Tuning a nanobody against ribose 5-phosphate isomerase B

The target is bacterial ribose 5-phosphate isomerase B, an enzyme that interconverts ribose 5-phosphate and ribulose 5-phosphate.

Target sequence: MNIIIASDHAGYNLKENIKKNISKFNLNIKDVGCYSNDSVDYPVYAHKLIKEFTLNKYNFGILICGTGNGIAMTANKYKDIRAAVCWNNEIAKLVKKHNNANILCLPARFISLEMANKIINNFINSDFEGGRHLKRIKKINK

The starting binder is a 114-residue nanobody: DVQLQESGGGLVQAGGSLRLSCAASGSTVSNLTMGWWRQAPGKEREFVARIFSGGSTKLADSVKGRFTISIDSAENTLALQMNRLKPEDTAVYYCFAFSSDLYWGQGTQVTVSS

The two are predicted to dock like this:
Amino acid sequence: MNIIIASDHAGYNLKENIKKNISKFNLNIKDVGCYSNDSVDYPVYAHKLIKEFTLNKYNFGILICGTGNGIAMTANKYKDIRAAVCWNNEIAKLVKKHNNANILCLPARFISLEMANKIINNFINSDFEGGRHLKRIKKINK
Amino acid sequence: DVQLQESGGGLVQAGGSLRLSCAASGSTVSNLTMGWWRQAPGKEREFVARIFSGGSTKLADSVKGRFTISIDSAENTLALQMNRLKPEDTAVYYCFAFSSDLYWGQGTQVTVSS
């Protein structure tokens, strides 16, 4: 399983802790920034992640900022991207099962590391259900 | 909190088989990402195998084709079936689980004699 991750400065510490945990699953994770707590602009890292995501085969991406909203808005400017903000484990299951999200967005200022771990665990372990949900997601790119 | 207890380790001749078990409590195995790491004497821990709750598995190249990882939902256990064992498989085998945090068992010794 190949994962790509990025954050702004508000998500930096959460991103680094997520990488430590995920390494225990023997997953391939590529970190495309940011690389410190120094103030940066979240759209820079959303664009960087999505460009790499579309050039290579990744199972999904993780984008992290303060609320998750700005980085998700930026990612969703790209045609084939379905970025979803998740703040609890039930939403993490449903964005995969119902919406086939390919970018998981985390609101670093509003969730603990323990909640981020639950969200990622549920997202990884959930499958897209297809059927009526496939028909609905096909309408996103009109 | 998740508690993990390994069993099934022991001494076996090269070419033999062992089945390790890891009993989980505090959560059902269907809510966990689980796996095995091992540590040989004087070496760092190395990845052995991982299973997602949906059944997707990954094995290290050194054990692929010889080891099988599985979940038993009825017993709430993780298993590692180890076949065609080699002396280089000698290590302490650690069960791990992931959900809200990373959880580790105490380890079980596997010794493969030539």

The site spans two helical stretches of the target, one carrying N21, K24 and F25, the other running from E114 to N125, along with loop residues such as M1, N26, L27 and D127. Numbering is sequential along each chain, without an antibody numbering scheme. All structures and outcomes here are model predictions, and experiments might show something different.

Every mutation is in the binder. Each variant is built on the best design so far and compared with it.

1. F98H changes a CDR3 phenylalanine that lies against the target's N21, F25, N117 and N121. Is the variant predicted to bind more strongly? Result: No, it appears to bind far more weakly, and the model cannot place it with confidence. Histidine is smaller and more polar, so it is probably a poor substitute for a hydrophobic ring bridging the two helices.

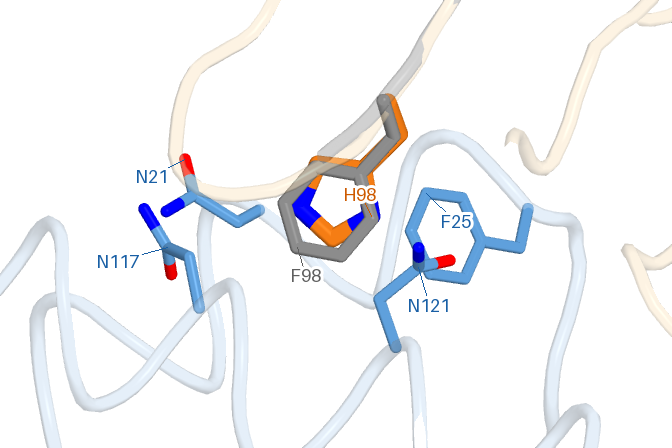
F98H laid onto the earlier pose, with the old side chain in gray, the new one in orange and the target's N21, F25, N117 and N121 in blue. Only one of the repeated predictions is pictured each time, with dashes for its possible hydrogen bonds; the description keeps to bonds found in a majority of the models.

2. T33I+S99W alters two loops. In CDR1, T33 touches the target's F25 and hydrogen-bonds to N121 and N125; in CDR3, S99 only grazes K118 and its neighbors. Is the predicted effect on affinity enhancing, neutral or detrimental? Result: Enhancing, and this becomes the best design so far. I33 trades the hydrogen bonds for packing against F25, N121 and I124, while W99 covers K118, N121 and N122. The binder's F98 also gains a backbone hydrogen bond to N121. More buried surface is the likely benefit, though the mutations cannot be credited separately.

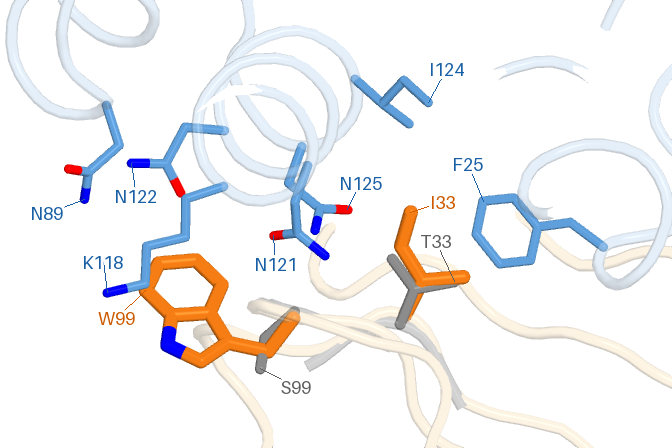
T33I+S99W beside the target's F25, K118, N121, N122, I124 and N125.

3. S100K replaces a CDR3 serine that touches the target's E114 and K118 and makes a backbone hydrogen bond to N117. Does the variant lose predicted affinity? Result: Yes, a great deal, and no reliable pose emerges. Lysine could in principle pair with E114, but its length and a positive charge beside K118 may outweigh that.

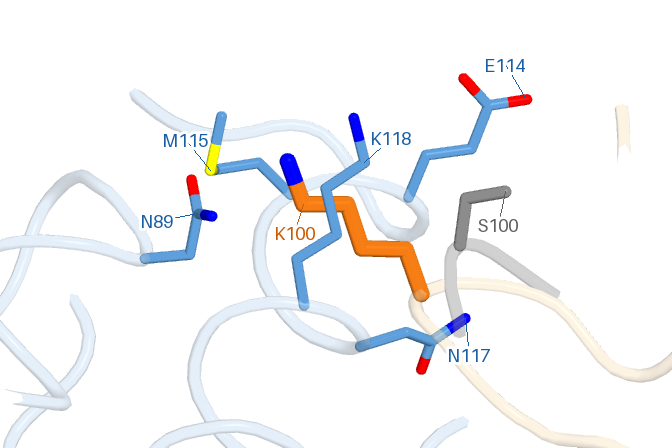
S100K laid onto the earlier pose, near the target's E114, N117 and K118.

4. G54T adds a side chain in CDR2, where the glycine hardly reaches the target's N125. Is the variant expected to bind more strongly? Result: Yes, it appears to, and T54 is carried forward. The threonine rests against N125 and D127. A small polar side chain plausibly suits this polar edge of the site, adding contact where there was almost none.

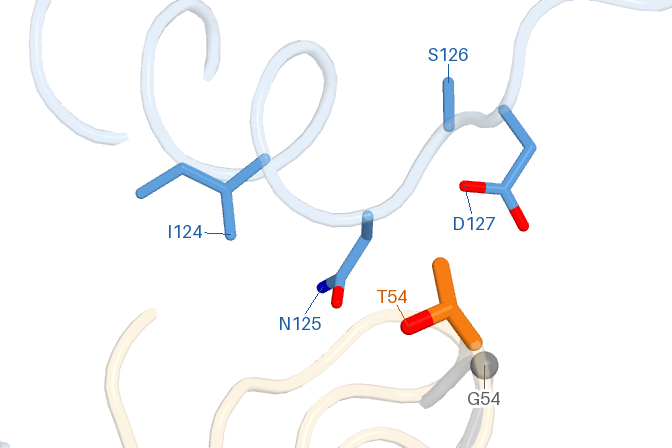
G54T with the target's I124, N125, S126 and D127.

5. F52I+W99Q removes two aromatic rings: F52 in CDR2, which meets the target's M1, L27 and I124, and W99, which covers K118, N121 and N122. How does the modelled effect classify: enhancing, neutral or detrimental? Result: Strongly detrimental. I52 keeps M1 and I124 and reaches N125, but lets go of L27. Q99 only skims the helix, and the binder's F98 loses its backbone hydrogen bond to N121. Reduced packing is a likely cause, with either mutation or both responsible.

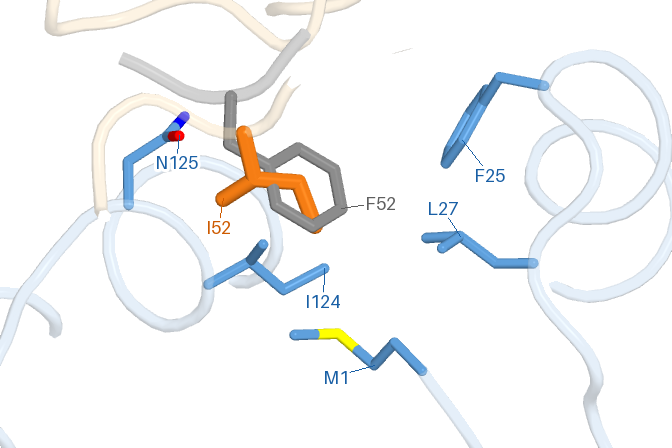
F52I with the target's M1, F25, L27, I124 and N125.

6. R50K+F98I changes two neighbors of the target's F25. R50 in CDR2 leans on it and hydrogen-bonds to its backbone, while F98 also touches N21, N117 and N121. Is affinity predicted to drop? Result: Yes, sharply, with no dependable placement of the binder. Lysine keeps the charge and isoleucine the hydrophobicity, but neither has the flat shape of the group it replaces. That may matter at either position.

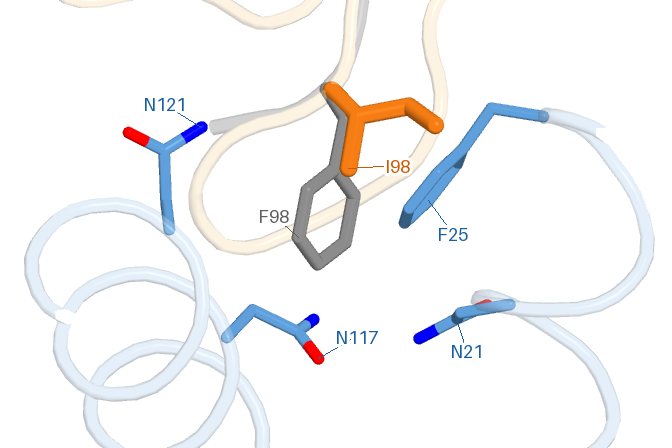
F98I laid onto the earlier pose, among the target's N21, F25, N117 and N121.

7. W99L puts leucine in place of the tryptophan lying across the target's K118, N121 and N122. Is the variant predicted to bind more tightly? Result: No, it appears much weaker. L99 holds only K118, and the backbone hydrogen bond from the binder's F98 to N121 disappears, although its N31 gains one. This mutation stands alone, so it suggests that hydrophobicity is not enough here and that the breadth of the indole ring matters.

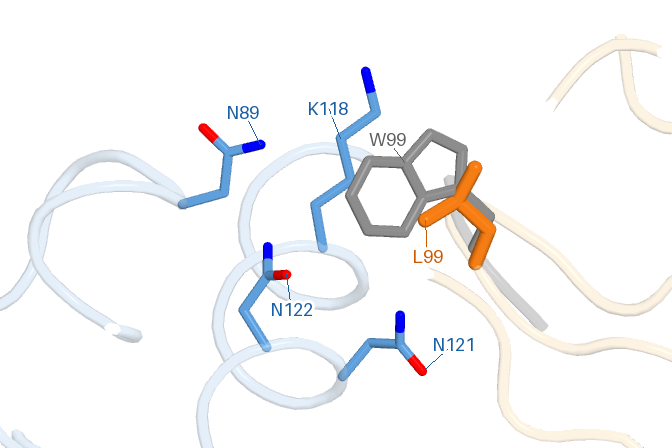
W99L with the target's N89, K118, N121 and N122.

8. F52E+W99I introduces an acid where F52 touches the target's M1, L27 and I124, and a branched side chain where W99 meets K118, N121 and N122. Is the computed effect enhancing, neutral or detrimental? Result: Severely detrimental, and the binding pose is uncertain. A charge against a hydrophobic patch is usually costly, and isoleucine may share leucine's shortcomings at 99. Either could account for the loss.

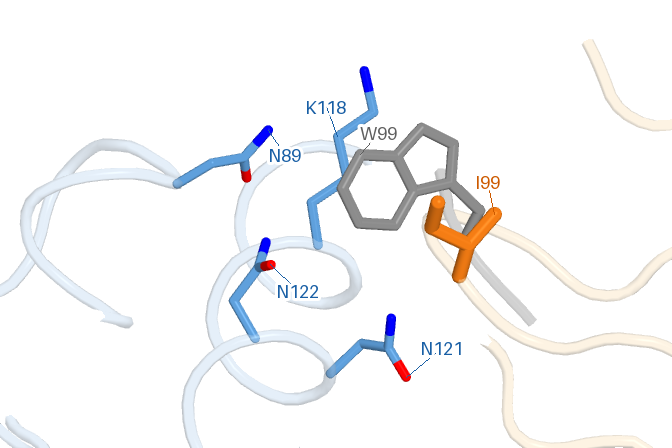
W99I near the target's N89, K118, N121 and N122.

9. R50S+L102R shortens the arginine that holds the target's F25 and replaces a CDR3 leucine resting on N21 and K24. Does the variant lose affinity in the model? Result: Yes, heavily, and it has no well-defined pose. Serine is probably too short to reach the F25 backbone, and R102 would bring positive charge close to K24. Their separate effects are unknown.

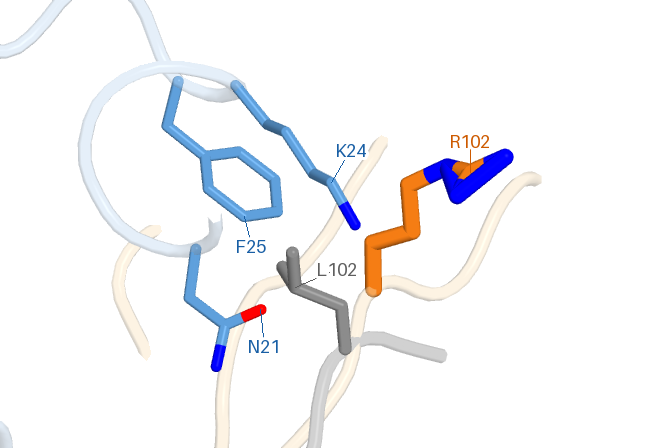
L102R near the target's N21, K24 and F25.

10. I33V+T54L trims the isoleucine touching the target's F25, N121 and I124, and enlarges the threonine beside N125 and D127. Is stronger binding predicted? Result: No, binding appears far weaker. V33 keeps F25 and forms a backbone hydrogen bond to N121, but no longer reaches I124. L54 adds contact with S126. Lost hydrophobic packing at 33, or a greasy side chain on a polar loop at 54, could explain the drop.

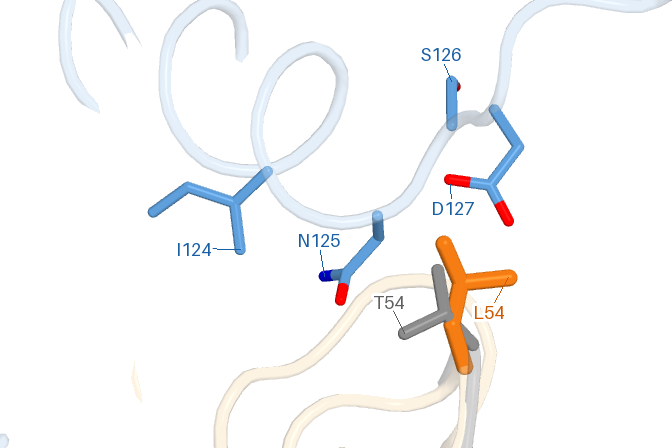
T54L with the target's I124, N125, S126 and D127.

11. S100R returns to the serine that sits by the target's E114 and K118 and bonds through the backbone to N117. Is the expected effect enhancing, neutral or detrimental? Result: Detrimental, by a wide margin. R100 keeps those contacts, but the binder's W99 slips off N122. Together with S100K, this suggests that a long, positive side chain fits badly here, perhaps through crowding or repulsion from K118.

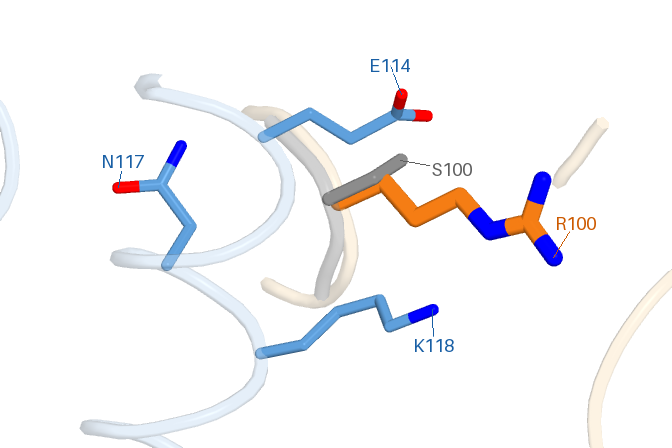
S100R with the target's E114, N117 and K118.

12. S53H+W99Y changes a CDR2 serine that bonds to the target's N125 through both backbone and side chain, along with the tryptophan over K118, N121 and N122. Is predicted affinity lost? Result: Yes, it falls. H53 keeps the backbone bond but otherwise just rests against N125, and Y99 holds only K118. Tyrosine's smaller footprint resembles leucine's, though the change at 53 may also contribute.

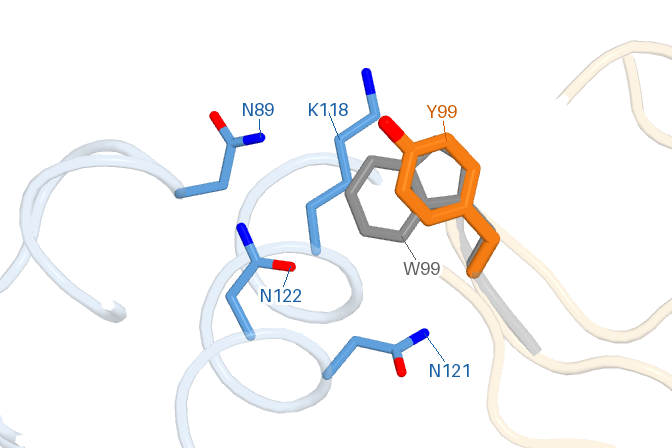
W99Y with the target's N89, K118, N121 and N122.

13. R50Y+F96Y places tyrosines at two positions touching the target's F25: R50, which also bonds to its backbone, and F96 in CDR3. Is the variant modelled to bind more strongly? Result: No, it appears weaker. Both tyrosines contact F25, and Y50 reaches L27 and bonds to the backbone of M1 instead. Giving up the F25 bond or burying a hydroxyl at 96 may be the cost, but the contacts do not settle it.

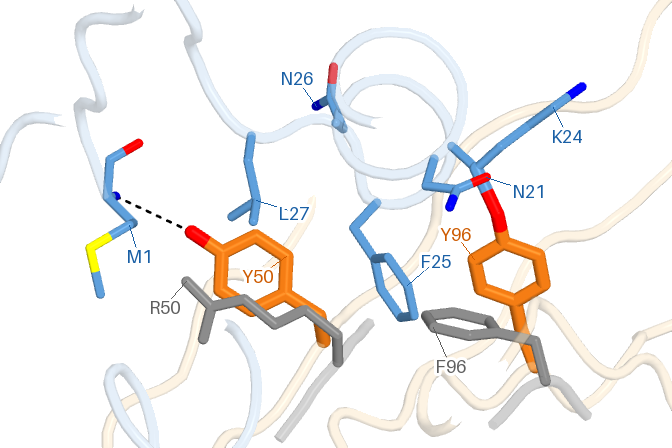
R50Y+F96Y with the target's M1, N21, K24, F25, N26 and L27.

14. N31S shortens a CDR1 asparagine that now only brushes the target's N121 and N125. Would the predicted effect be enhancing, neutral or detrimental? Result: Neutral, so N31 stays. Serine is just as loosely engaged, which suggests that this side chain contributes little.

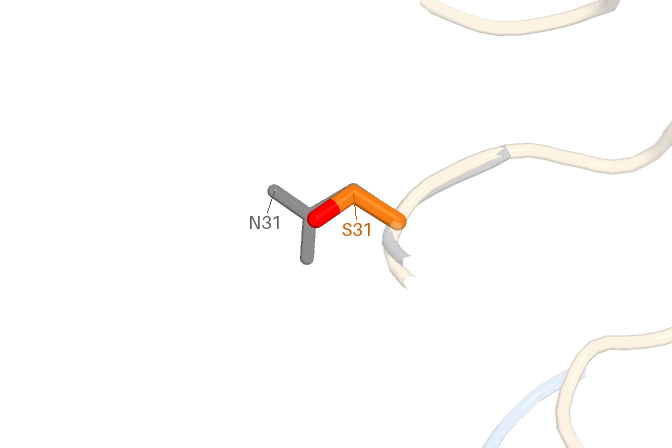
N31S, with no target residue close enough to be drawn.

15. T54H+F96D replaces the threonine against the target's N125 and D127 and the phenylalanine against F25. Does computed affinity fall? Result: Yes, steeply. H54 keeps its neighbors and adds a hydrogen bond to the I124 backbone, and D96 still touches F25. However, the binder's framework residue W37 loses both its packing and its hydrogen bond with the target's K24. An acid against F25 is a plausible culprit, although it is not tested alone.

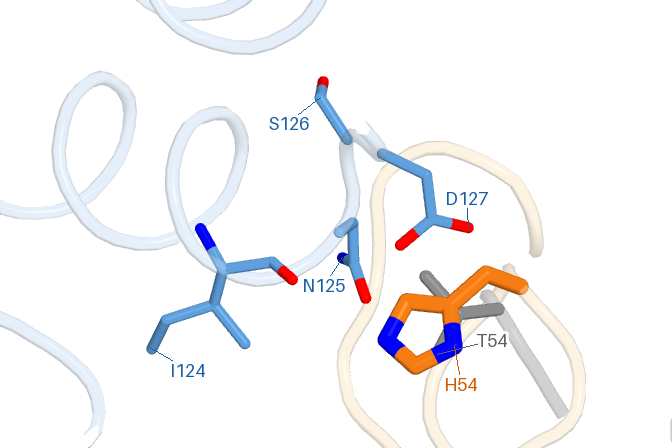
T54H with the target's I124, N125, S126 and D127.

16. L102Y puts an aromatic ring where leucine touches the target's N21 and K24. Is the variant predicted to bind more strongly? Result: No, it appears comparable, and L102 is kept. Y102 extends the packing to F25 and hydrogen-bonds to the backbones of N21 and F25. These extra contacts bring no clear gain, perhaps because the new bonds merely replace bonds to water.

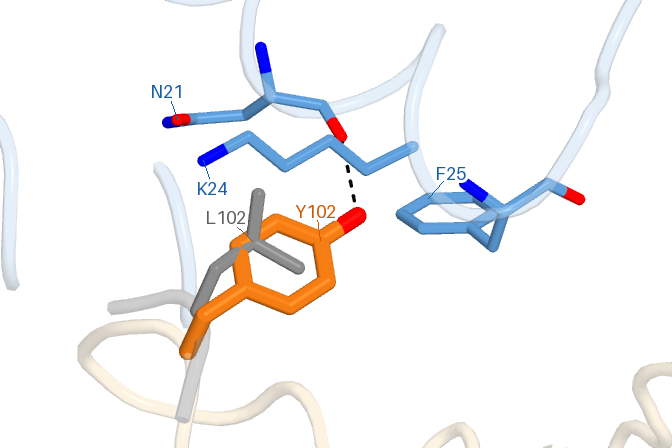
L102Y with the target's N21, K24 and F25.

17. S53G+K58N changes two CDR2 residues: S53, with its backbone and side-chain bonds to the target's N125, and K58, which scarcely meets N26. Is the modelled effect enhancing, neutral or detrimental? Result: Enhancing, and both mutations are kept. G53 retains the backbone bond and N58 forms a hydrogen bond to N26, while the binder's T54 loses contact with D127. The new bond or a more flexible loop could be responsible.

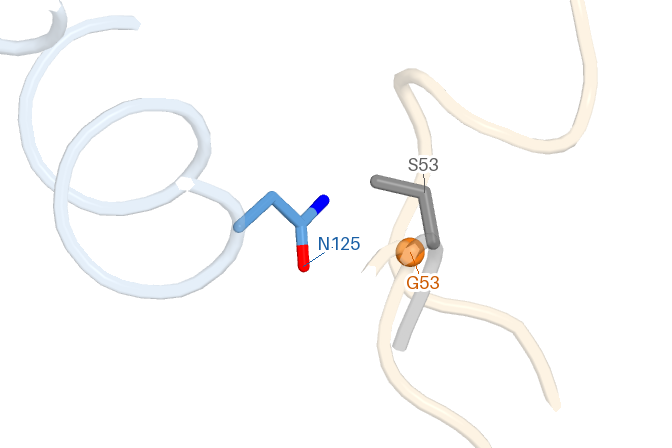
S53G beside the target's N125.

The best design overall carries T33I+S53G+G54T+K58N+S99W. It is predicted to bind far more strongly than the starting nanobody, with a confidently modelled interface.

Final sequence: DVQLQESGGGLVQAGGSLRLSCAASGSTVSNLIMGWWRQAPGKEREFVARIFGTGSTNLADSVKGRFTISIDSAENTLALQMNRLKPEDTAVYYCFAFWSDLYWGQGTQVTVSS

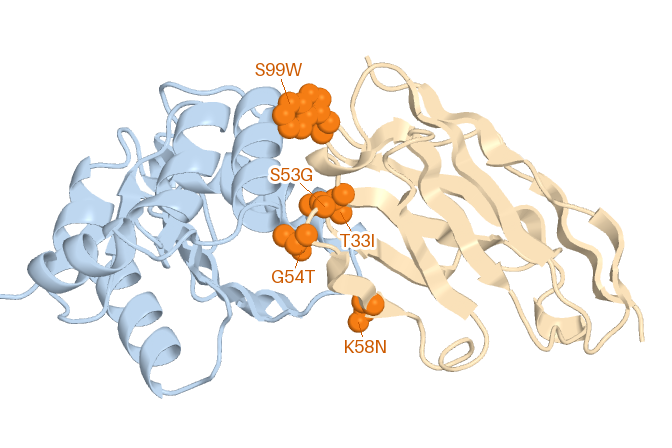
The final complex, with the target in pale blue, the binder in pale orange and the side chains that differ from the start as orange spheres.

So what does this target want? The predictions favor a largely hydrophobic cradle around its F25, built from the binder's I33, F96 and F98, with R50 bonding to the F25 backbone. Next to that, the binder's F52 covers the target's M1 and I124, and its W37 and L102 hold K24. On the other helix, they favor a broad tryptophan at binder position 99, spanning the target's K118, N121 and N122, followed by a small serine at 100.

At the rim, the predictions favor compact residues: the binder's G53 and T54 at the target's N125, and N58 at the target's N26. Only T54 among these is tested alone. Serine is tolerated at binder position 31, and tyrosine at 102.

The clearest things to avoid, by these predictions, are histidine at 98, leucine at 99 and long positive side chains at 100. Replacing R50, F52 or F96 also looks risky, though that evidence comes only from paired mutations.